Side-chain replacements in an antibody Fv against a STAS domain-containing protein

The target, a STAS domain-containing protein: MKIEKTLEGKTLTVKLDGRLDTNTTPKVEEELKEILPGVEDLVLDFGDLKYISSAGLRLILSTQKTMNQQGSLVIRNVNDMVMEIFETTGFDDVLTIE

The starting Fv, with heavy chain (HC) and light chain (LC) each numbered sequentially: VH: EVQLLESGGGLVQPGGSLRLSCAASGFTFSSFNMSWVRQAPGKGLEWVSSIRVKNGSTYYADSVKGRFTISRDNSKNTLYLQMNSLRAEDTAVYYCARINLNIFDEENAESVWGQGTTVTVSS VL: QAVLTQPASLSASPGASASLTCTLRSGLNVRAKLIYWYQQKPGSPPQYLLRYFDDSNKQQGSGVPSRFSGSKDASANAGILLISGLQSEDEADYYCMIVHRKLIVFGGGTKLTVL

The predicted pose of the binder on its target:
Amino acid sequence: MKIEKTLEGKTLTVKLDGRLDTNTTPKVEEELKEILPGVEDLVLDFGDLKYISSAGLRLILSTQKTMNQQGSLVIRNVNDMVMEIFETTGFDDVLTIE
Amino acid sequence: EVQLLESGGGLVQPGGSLRLSCAASGFTFSSFNMSWVRQAPGKGLEWVSSIRVKNGSTYYADSVKGRFTISRDNSKNTLYLQMNSLRAEDTAVYYCARINLNIFDEENAESVWGQGTTVTVSS
Amino acid sequence: QAVLTQPASLSASPGASASLTCTLRSGLNVRAKLIYWYQQKPGSPPQYLLRYFDDSNKQQGSGVPSRFSGSKDASANAGILLISGLQSEDEADYYCMIVHRKLIVFGGGTKLTVL
């Protein structure tokens, strides 16, 4: 799992490369907790994200809850596999996906 | 106690119309997606239509698209199915169902079904 | 080609186990699907049993015995309902269900006979 962060003003873009699963989620969660304070616009770029498990989905949900209190969250570049997971689990009703 | 109660079934001629109702109680109706599922005599379950909370989006099986209209009245806790241009193959028991797609809503994960209402389309 | 395929019937002895399969058609991936299972007895509406996404996210109905469990067989591209310690009251029709392209899709159902 590779994590790239780009801060431009109040907008943070985090790009995830790999798989967001039980093995990789703890590190991503730790890094998000360190950088989210003060962020108003969070963009999660899934352009190189191959798969997301329920552990990854739980992290995205907790991240959405955090951003509901301090700004916005947008998910971008979701591939067909991950989009299908979002749709089958009801996450397309909760998330802003562009 | 979460309950769904269908009504409005009956005997109707081909080409006719019928409106089904589903009275919901025991939960915050406006917070949940709702569905109609039917079962022809001796056959399996066939999804008919759903209405989602997000934007009030509606979805239909190809077999009923253009003929059936799903709707809800949140102030009356009631789901509806308007069925027009009815055909013999629409003969079935029609179930109202609450099917929760939210994978992390464990409290309300259980699907809830009504007892069904019978629609018979026959000359 | 049906989206979900279930065997039409399955028989097993009391006390044995039954493994009911729900196979997704070619081009779909069971790893991406939340699989719901329902039981239906003659003259009654369907009853929710459980849903299964993975071992970290699965849910069982409040009155459903622990001998019912869900899983997936990725090599067969199938959801699995396992019923262990079969009892006569387990004789019923069993349906799987998924969401595909925002639409709800049921399998054709399996009639389980306990002999």
């Amino acid at each position: 799992m590779k994590i790239e962060k780009t801060l431009e003003g109040k907008t943070l873009t985090v790009k995830l490369d790999g798989r967001l699963d039980t093995n990789t989620t703890p590190k991503v969660e730790e890094e998000l907790k360190e950088i989210l304070p003060g962020v108003e616009d969070l963009v999660l770029d899934f352009g190189d994200l191959k798969y997301i498990s329920s552990a990854g989905l739980r992290l995205i949900l907790s991240t959405q809850k955090t951003m509901n209190q301090q700004g916005s969250l947008v998910i971008r570049n979701v591939n067909d596999m991950v989009m299908e997971i979002f749709e089958t689990t009801g996450f397309d009703d909760v998330l802003t996906i562009e | 106690e979460v309950q769904l109660l269908e009504s409005g079934g009956g005997l109707v001629q081909p080409g006719g119309s019928l409106r089904l109702s589903c009275a919901a109680s025991g939960f915050t109706f406006s917070s949940f997606n709702m569905s109609w599922v039917r079962q022809a005599p001796g056959k399996g379950l066939e999804w008919v239509s759903s209405i989602r909370v997000k934007n009030g989006s509606t979805y239909y099986a190809d077999s009923v698209k253009g003929r059936f209209t799903i709707s809800r009245d949140n102030s009356k806790n009631t789901l509806y199915l308007q069925m027009n241009s009815l055909r013999a193959e629409d003969t079935a028991v029609y179930y109202c169902a609450r099917i929760n797609l939210n994978i992390f809503d464990e409290e309300n994960a259980e699907s809830v079904w009504g007892q069904g209402t019978t629609v018979t389309v026959s000359s | 080609q049906a989206v979900l395929t279930q065997p039409a019937s399955l028989s097993a002895s009391p006390g044995a186990s039954a493994s009911l399969t729900c196979t997704l058609r070619s081009g779909l991936n069971v790893r991406a699907k939340l699989i719901y299972w329902y039981q239906q007895k003659p003259g009654s509406p369907p009853q929710y049993l459980l849903r299964y996404f993975d071992d970290s996210n699965k849910q069982q109905g409040s009155g459903v015995p622990s001998r019912f469990s869900g899983s997936k067989d990725a090599s067969a591209n199938a959801g699995i309902l396992l019923i262990s310690g079969l009892q006569s009251e387990d004789e019923a029709d069993y349906y799987c269900m998924i969401v595909h392209r925002k639409l709800i899709v049921f399998g054709g159902g399996t009639k389980l006979t306990v002999l």

Binding was never measured, and every structure and outcome described here is a computed prediction.

1. All told, the LC L28V + LC F53D variant was predicted to bind far more weakly than the starting design. LC F53, in CDR-L2, had rested against target I85 and T89, while LC L28, in CDR-L1, only grazed target E84. After the replacements the Fv could not be placed reliably on the target. Putting a carboxylate against a largely nonpolar patch was the likelier cause, although the two changes were not separated. The start remained the working design.

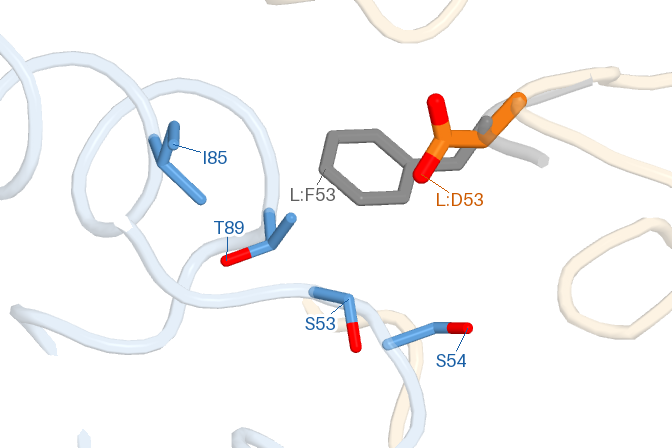
LC F53D beside target S53, S54, I85 and T89, with the old side chain in gray, the new one in orange and target residues in blue. Throughout, dashed lines are the polar contacts of just the one model drawn; the text goes by what most predictions agree on, which may be fewer bonds.

2. The predicted effect of LC S56Y on binding was neutral. Serine at this CDR-L2 position lay just within reach of target T22, S54 and R58, and tyrosine engaged them no more closely. Elsewhere, LC K33 stopped packing against target E84. The position seemed to have room for a ring but little use for one, and the serine was kept.

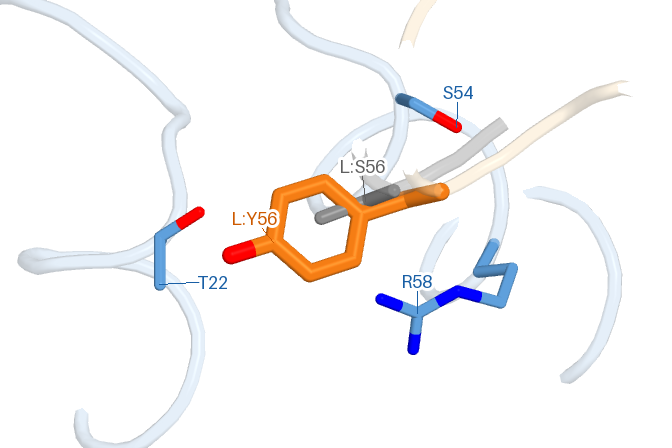
LC S56Y with target T22, S54 and R58.

3. For the LC H100Y variant, the computed verdict was an impaired binder. LC H100, in CDR-L3, had made only a glancing contact with target E84, yet with tyrosine no dependable binding arrangement emerged. The larger ring may have fitted poorly, but so slight a contact did not explain the loss. The working design stayed as it was.

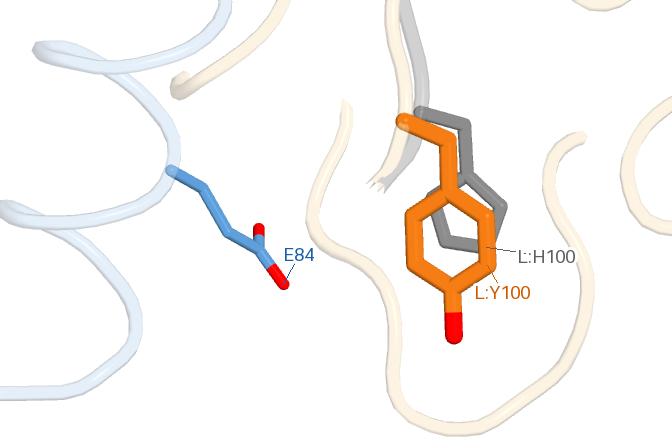
LC H100Y near target E84.

4. For binding to the target, LC D54Q was predicted to be detrimental. The CDR-L2 aspartate had hydrogen-bonded to both the backbone and the side chain of target S54, and the glutamine variant gave no trustworthy model of the complex. A short carboxylate is well suited to accepting bonds from a backbone NH and a neighboring hydroxyl, a geometry that the longer, neutral amide probably could not reproduce. The aspartate was retained.

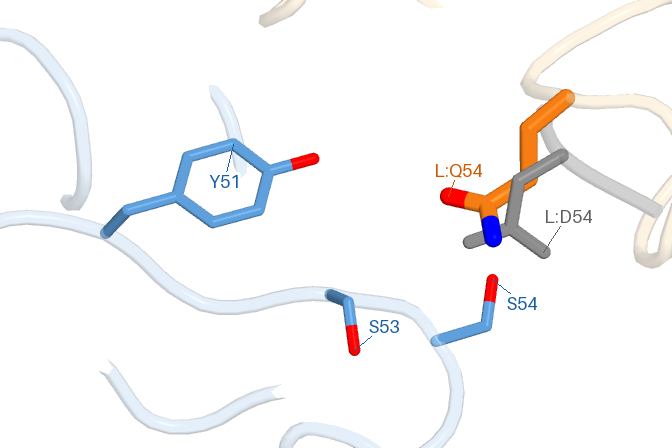
LC D54Q with target Y51, S53 and S54.

5. All told, the LC K33R variant was expected to bind about as well as the working design. Arginine preserved the salt bridge and packing that this CDR-L1 lysine had made with target E84, and it also reached target T88. Meanwhile, LC A32 lost its packing against target E84. One long, positive side chain apparently served as well as the other, and the replacement was not adopted.

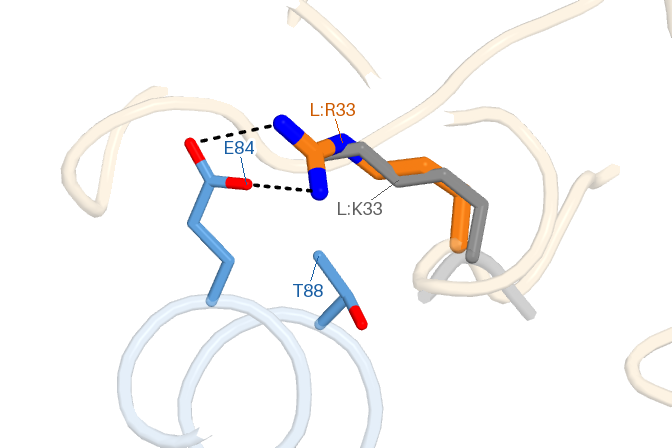
LC K33R beside target E84 and T88.

6. The predicted effect of HC L101N on binding was strongly positive. With leucine, this CDR-H3 position had formed a backbone-to-backbone hydrogen bond with target G90. Asparagine bonded instead to the backbone of target E87, while LC A32 and LC K33 gave up their packing against target E84. Backbone carbonyls near the end of a helix often lack partners, so a side chain able to donate a hydrogen bond plausibly suited this spot better than a hydrocarbon. This variant became the working design.

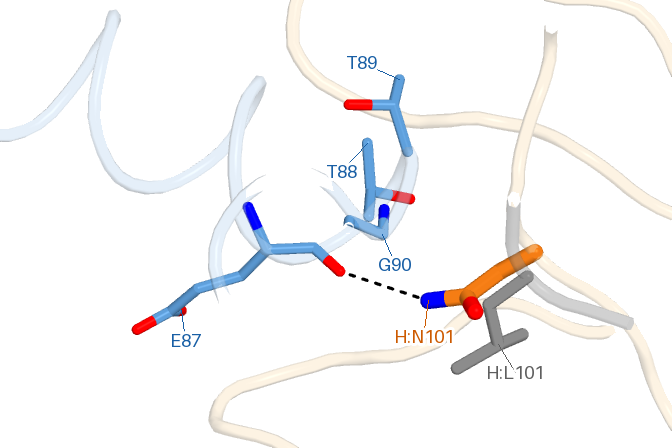
HC L101N with target E87, T88, T89 and G90.

7. The modelled verdict on HC N101Q + LC L34F was a severely impaired binder. Glutamine kept the hydrogen bond to the backbone of target E87. In CDR-L1, LC F34 kept the leucine's backbone bond to target T88, but its packing shifted from that residue to target T89. LC N57 also gained a hydrogen bond to target S54. Since the polar links survived, the extra bulk may have strained the fit, though neither replacement could be blamed alone. Both were discarded.

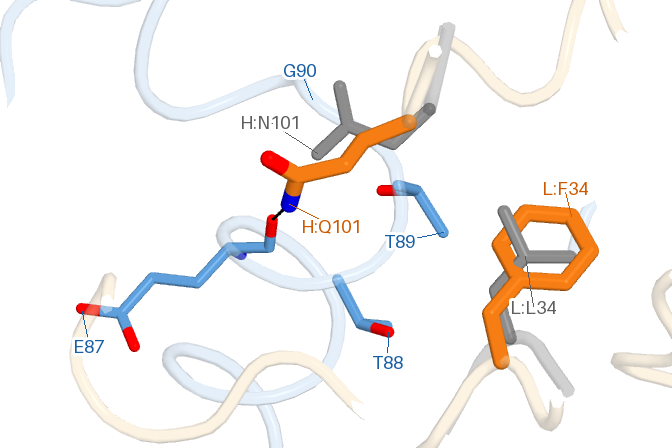
HC N101Q + LC L34F with target E87, T88, T89 and G90.

8. For predicted binding, LC L34A was highly detrimental. The backbone hydrogen bond to target T88 persisted, but alanine no longer packed against that threonine. New contacts from LC K33 to target T88 and from LC F53 to target L57 did not compensate. This single replacement pointed to the leucine side chain itself, which may have filled space at the interface or braced the surrounding loops. Leucine stayed in the working design.

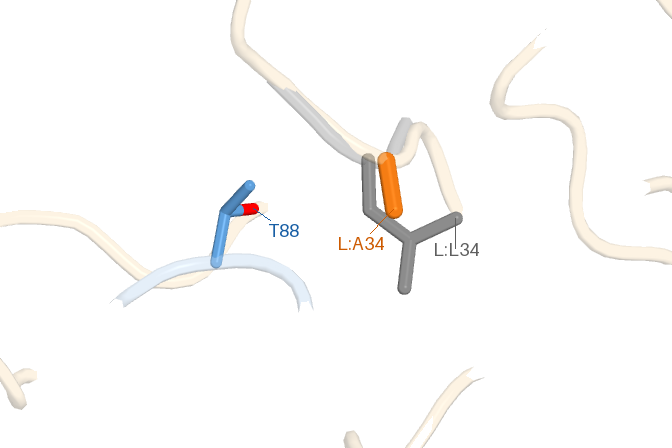
LC L34A beside target T88.

9. All told, the HC R52E + HC F104E variant was modelled as binding more weakly. HC R52, in CDR-H2, had formed salt bridges with target D92 and D93, whereas glutamate found no lasting partner. HC F104, in CDR-H3, had nestled among target L57, R58, L61 and F91, and glutamate there retained only L61 and F91. HC K54 also lost its bond to the backbone of target D92. Charge repulsion and lost nonpolar packing could each have outweighed gains elsewhere, which included a salt bridge from LC K102 to target D93. Neither replacement was kept.

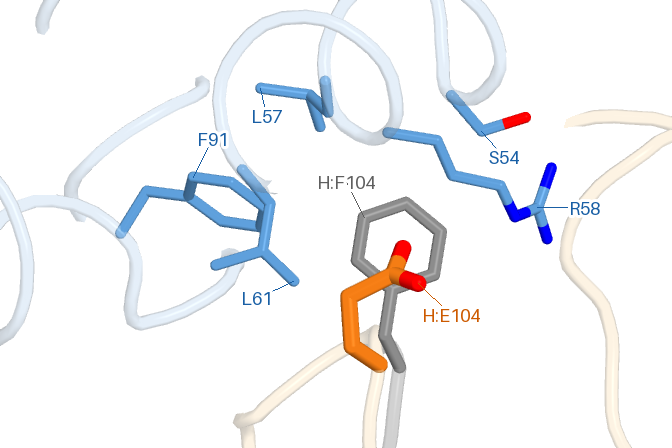
HC F104E among target S54, L57, R58, L61 and F91.

10. The computed effect of HC N33Y on binding was neutral. This CDR-H1 asparagine had only brushed target D93, and tyrosine made no persistent contact with the target. The hydrogen bond from HC K54 to the backbone of target D92 disappeared again, this time without evident cost, which suggested that it contributed little. The working design was unchanged.

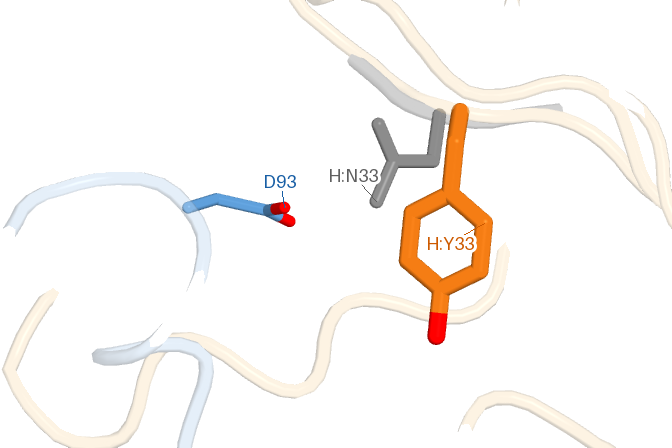
HC N33Y near target D93.

11. For HC F104V + LC F53L, the predicted verdict was a much poorer binder. The pair removed the aromatic ring lying against target L57, R58, L61 and F91, along with the one covering target I85 and T89, and the Fv no longer settled into a credible position. Both new side chains were still hydrophobic, so size and shape probably mattered at one or both sites. The phenylalanines were retained.

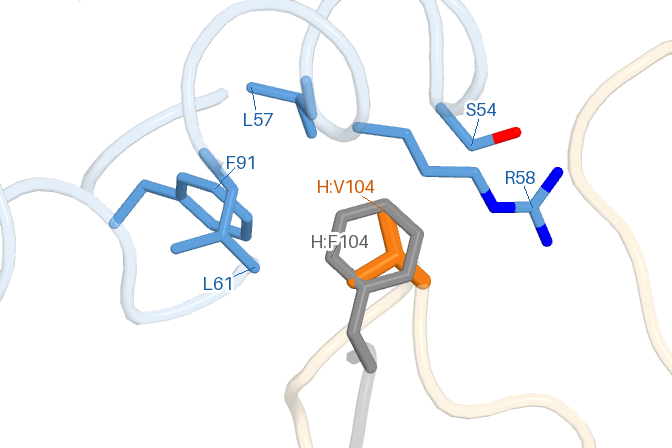
HC F104V among target S54, L57, R58, L61 and F91.

12. For binding to the target, LC L34V + LC F53Y was computed to be detrimental. Valine kept the backbone bond and packing at target T88 and added contact with target T89. Tyrosine hydrogen-bonded to the backbone of target I52 and lay against target S54 and T89, but it left target I85. The hydroxyl may have drawn the ring off a favorable nonpolar surface, or the branched valine may have fitted less well. The added contacts did not yield a better design, and the pair was dropped.

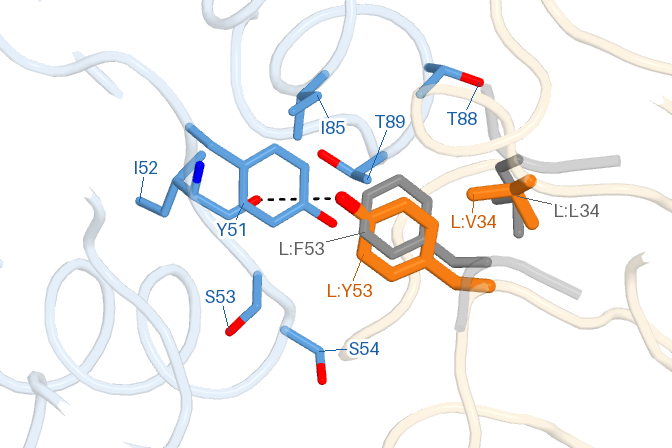
LC L34V + LC F53Y with target I52, S54, I85, T88 and T89 among the residues drawn.

13. All told, the LC N29F variant was predicted to bind much as the working design did. Both asparagine and phenylalanine at this CDR-L1 position leaned on target M81, but with the ring present LC A32 lost its own contact with that methionine. One contact may simply have grown at the expense of another. The replacement was not carried forward.

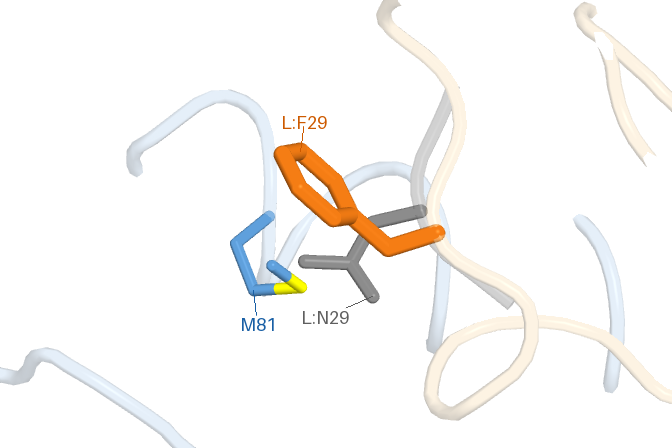
LC N29F beside target M81.

14. The modelled effect of HC N33L on binding was neutral. Like tyrosine before it, leucine gave up the faint contact with target D93 and established nothing stable in return. Target D92 lost both its salbridge to HC R52 and its backbone hydrogen bond with HC K54, so these links appeared dispensable while HC R52 still paired with target D93. The asparagine stayed.

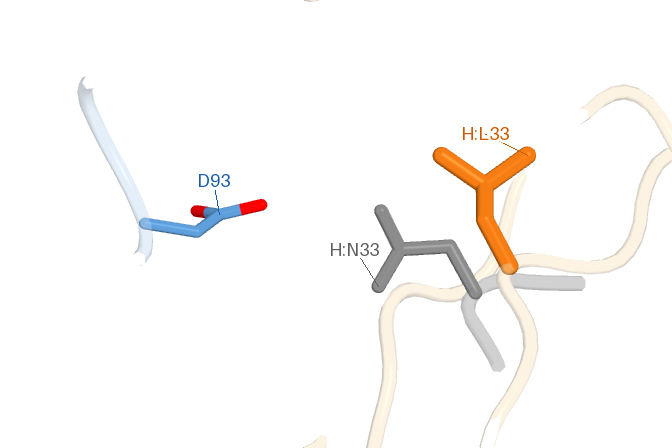
HC N33L near target D93.

15. The computed verdict on HC F104D was an impaired binder. Where phenylalanine had contacted target L57, R58, L61 and F91, aspartate reached only L61, and it formed no salt bridge with target R58. With this position now changed on its own, the likely reading was that the mostly hydrophobic patch favored a broad ring over a short, charged group that is costly to remove from water. The variant was set aside.

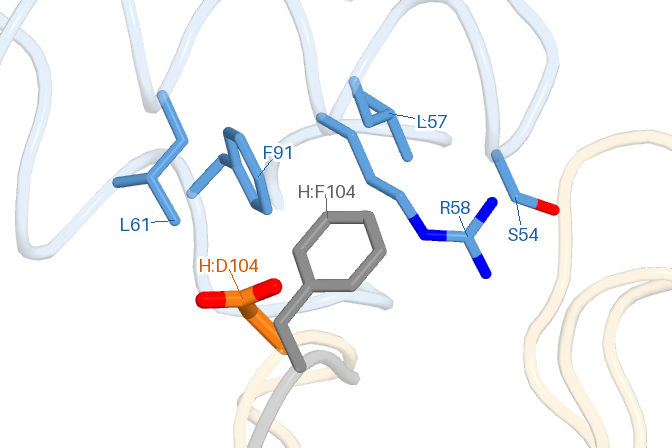
HC F104D among target S54, L57, R58, L61 and F91.

16. For binding to the target, LC N57A was predicted to be beneficial. The CDR-L2 asparagine had pressed against target S54, whereas alanine only skimmed target S54 and R58. Its neighbor, LC S56, gained a hydrogen bond from its backbone to target R58. Trimming the side chain may have let the loop settle into a better position, so that the benefit arose next door. LC N57A joined HC L101N in the working design.

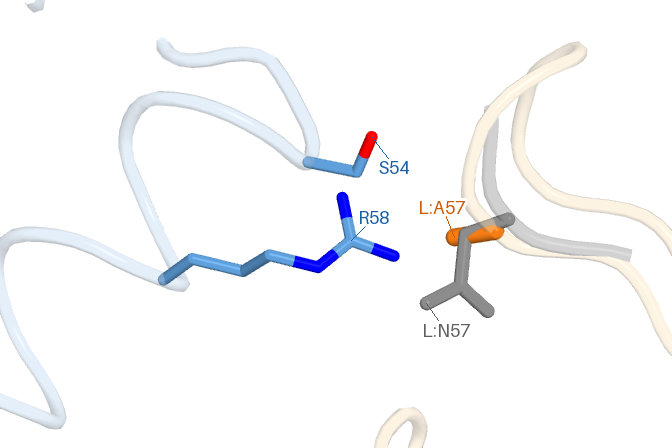
LC N57A with target S54 and R58.

17. All told, the LC K33Y + LC V99L variant was predicted to bind more strongly. In the working design, LC K33 had only light contact with target E84 and T88, whereas tyrosine both packed against E84 and hydrogen-bonded to it. In CDR-L3, LC V99 had grazed target T88, and leucine grazed target E84 as well. Around them, LC A32 regained packing against target E84, LC H100 formed a hydrogen bond to it, and LC R31 met target Y51, although LC L34 lost its packing against target T88. Closer engagement of target E84 plausibly explained the gain, but the credit belonged to the pair, and both were kept.

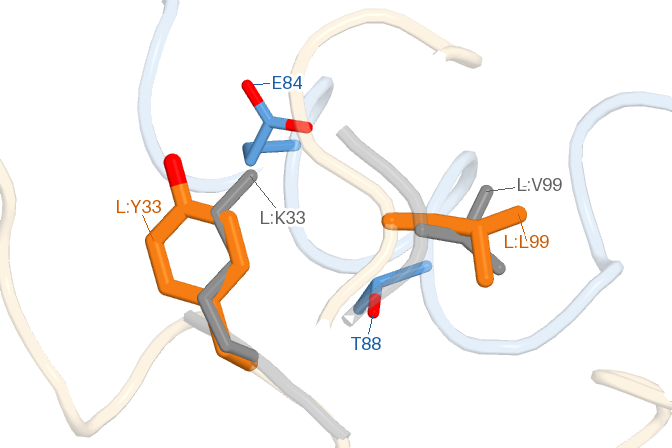
LC K33Y + LC V99L beside target E84 and T88.

The best design overall carried HC L101N + LC K33Y + LC N57A + LC V99L and was predicted to bind far better than the start, with a confidently modelled interface.

Its sequence: VH: EVQLLESGGGLVQPGGSLRLSCAASGFTFSSFNMSWVRQAPGKGLEWVSSIRVKNGSTYYADSVKGRFTISRDNSKNTLYLQMNSLRAEDTAVYYCARINNNIFDEENAESVWGQGTTVTVSS VL: QAVLTQPASLSASPGASASLTCTLRSGLNVRAYLIYWYQQKPGSPPQYLLRYFDDSAKQQGSGVPSRFSGSKDASANAGILLISGLQSEDEADYYCMILHRKLIVFGGGTKLTVL

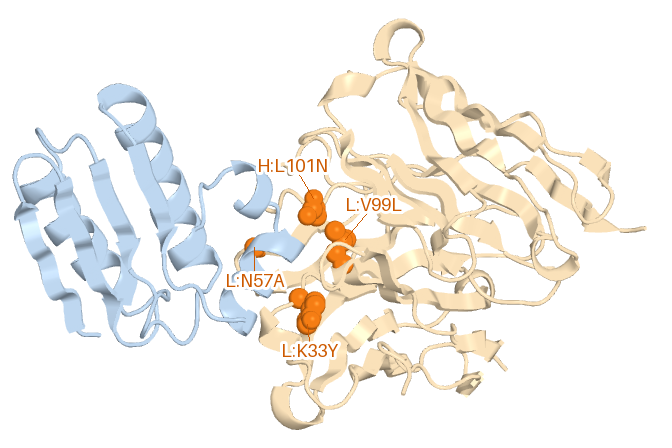
The whole final complex, with the target in pale blue, the binder in pale orange and the side chains that differ from the start as orange spheres.

Taken together, the predictions favored a binder that laid aromatic rings on the target's nonpolar helical surfaces. HC F104 covered target L57, R58 and F91, and LC F53 covered target I85 and T89. Every variant that altered either ring fared worse, although LC F53 was never changed alone. Leucine was preferred at LC 34, where the backbone bonded to target T88. Its packing on that threonine was absent from the best design, so its value may have lain partly in supporting nearby loops.

Among polar groups, the predictions favored asparagine at HC 101 for the backbone of target E87 and aspartate at LC 54 for target S54, with a small alanine nearby at LC 57. Target E84 was best served by tyrosine at LC 33, introduced together with leucine at LC 99, and by histidine at LC 100. Arginine at HC 52 complemented target D92 and D93, though its contribution was not isolated.

The predictions argued against acidic side chains on the nonpolar patches or facing the target's aspartates, against shrinking the aromatic anchors or LC L34, and against tyrosine at LC 100. Larger or more hydrophobic side chains at HC 33, LC 29 and LC 56 were tolerated but brought no predicted gain in binding.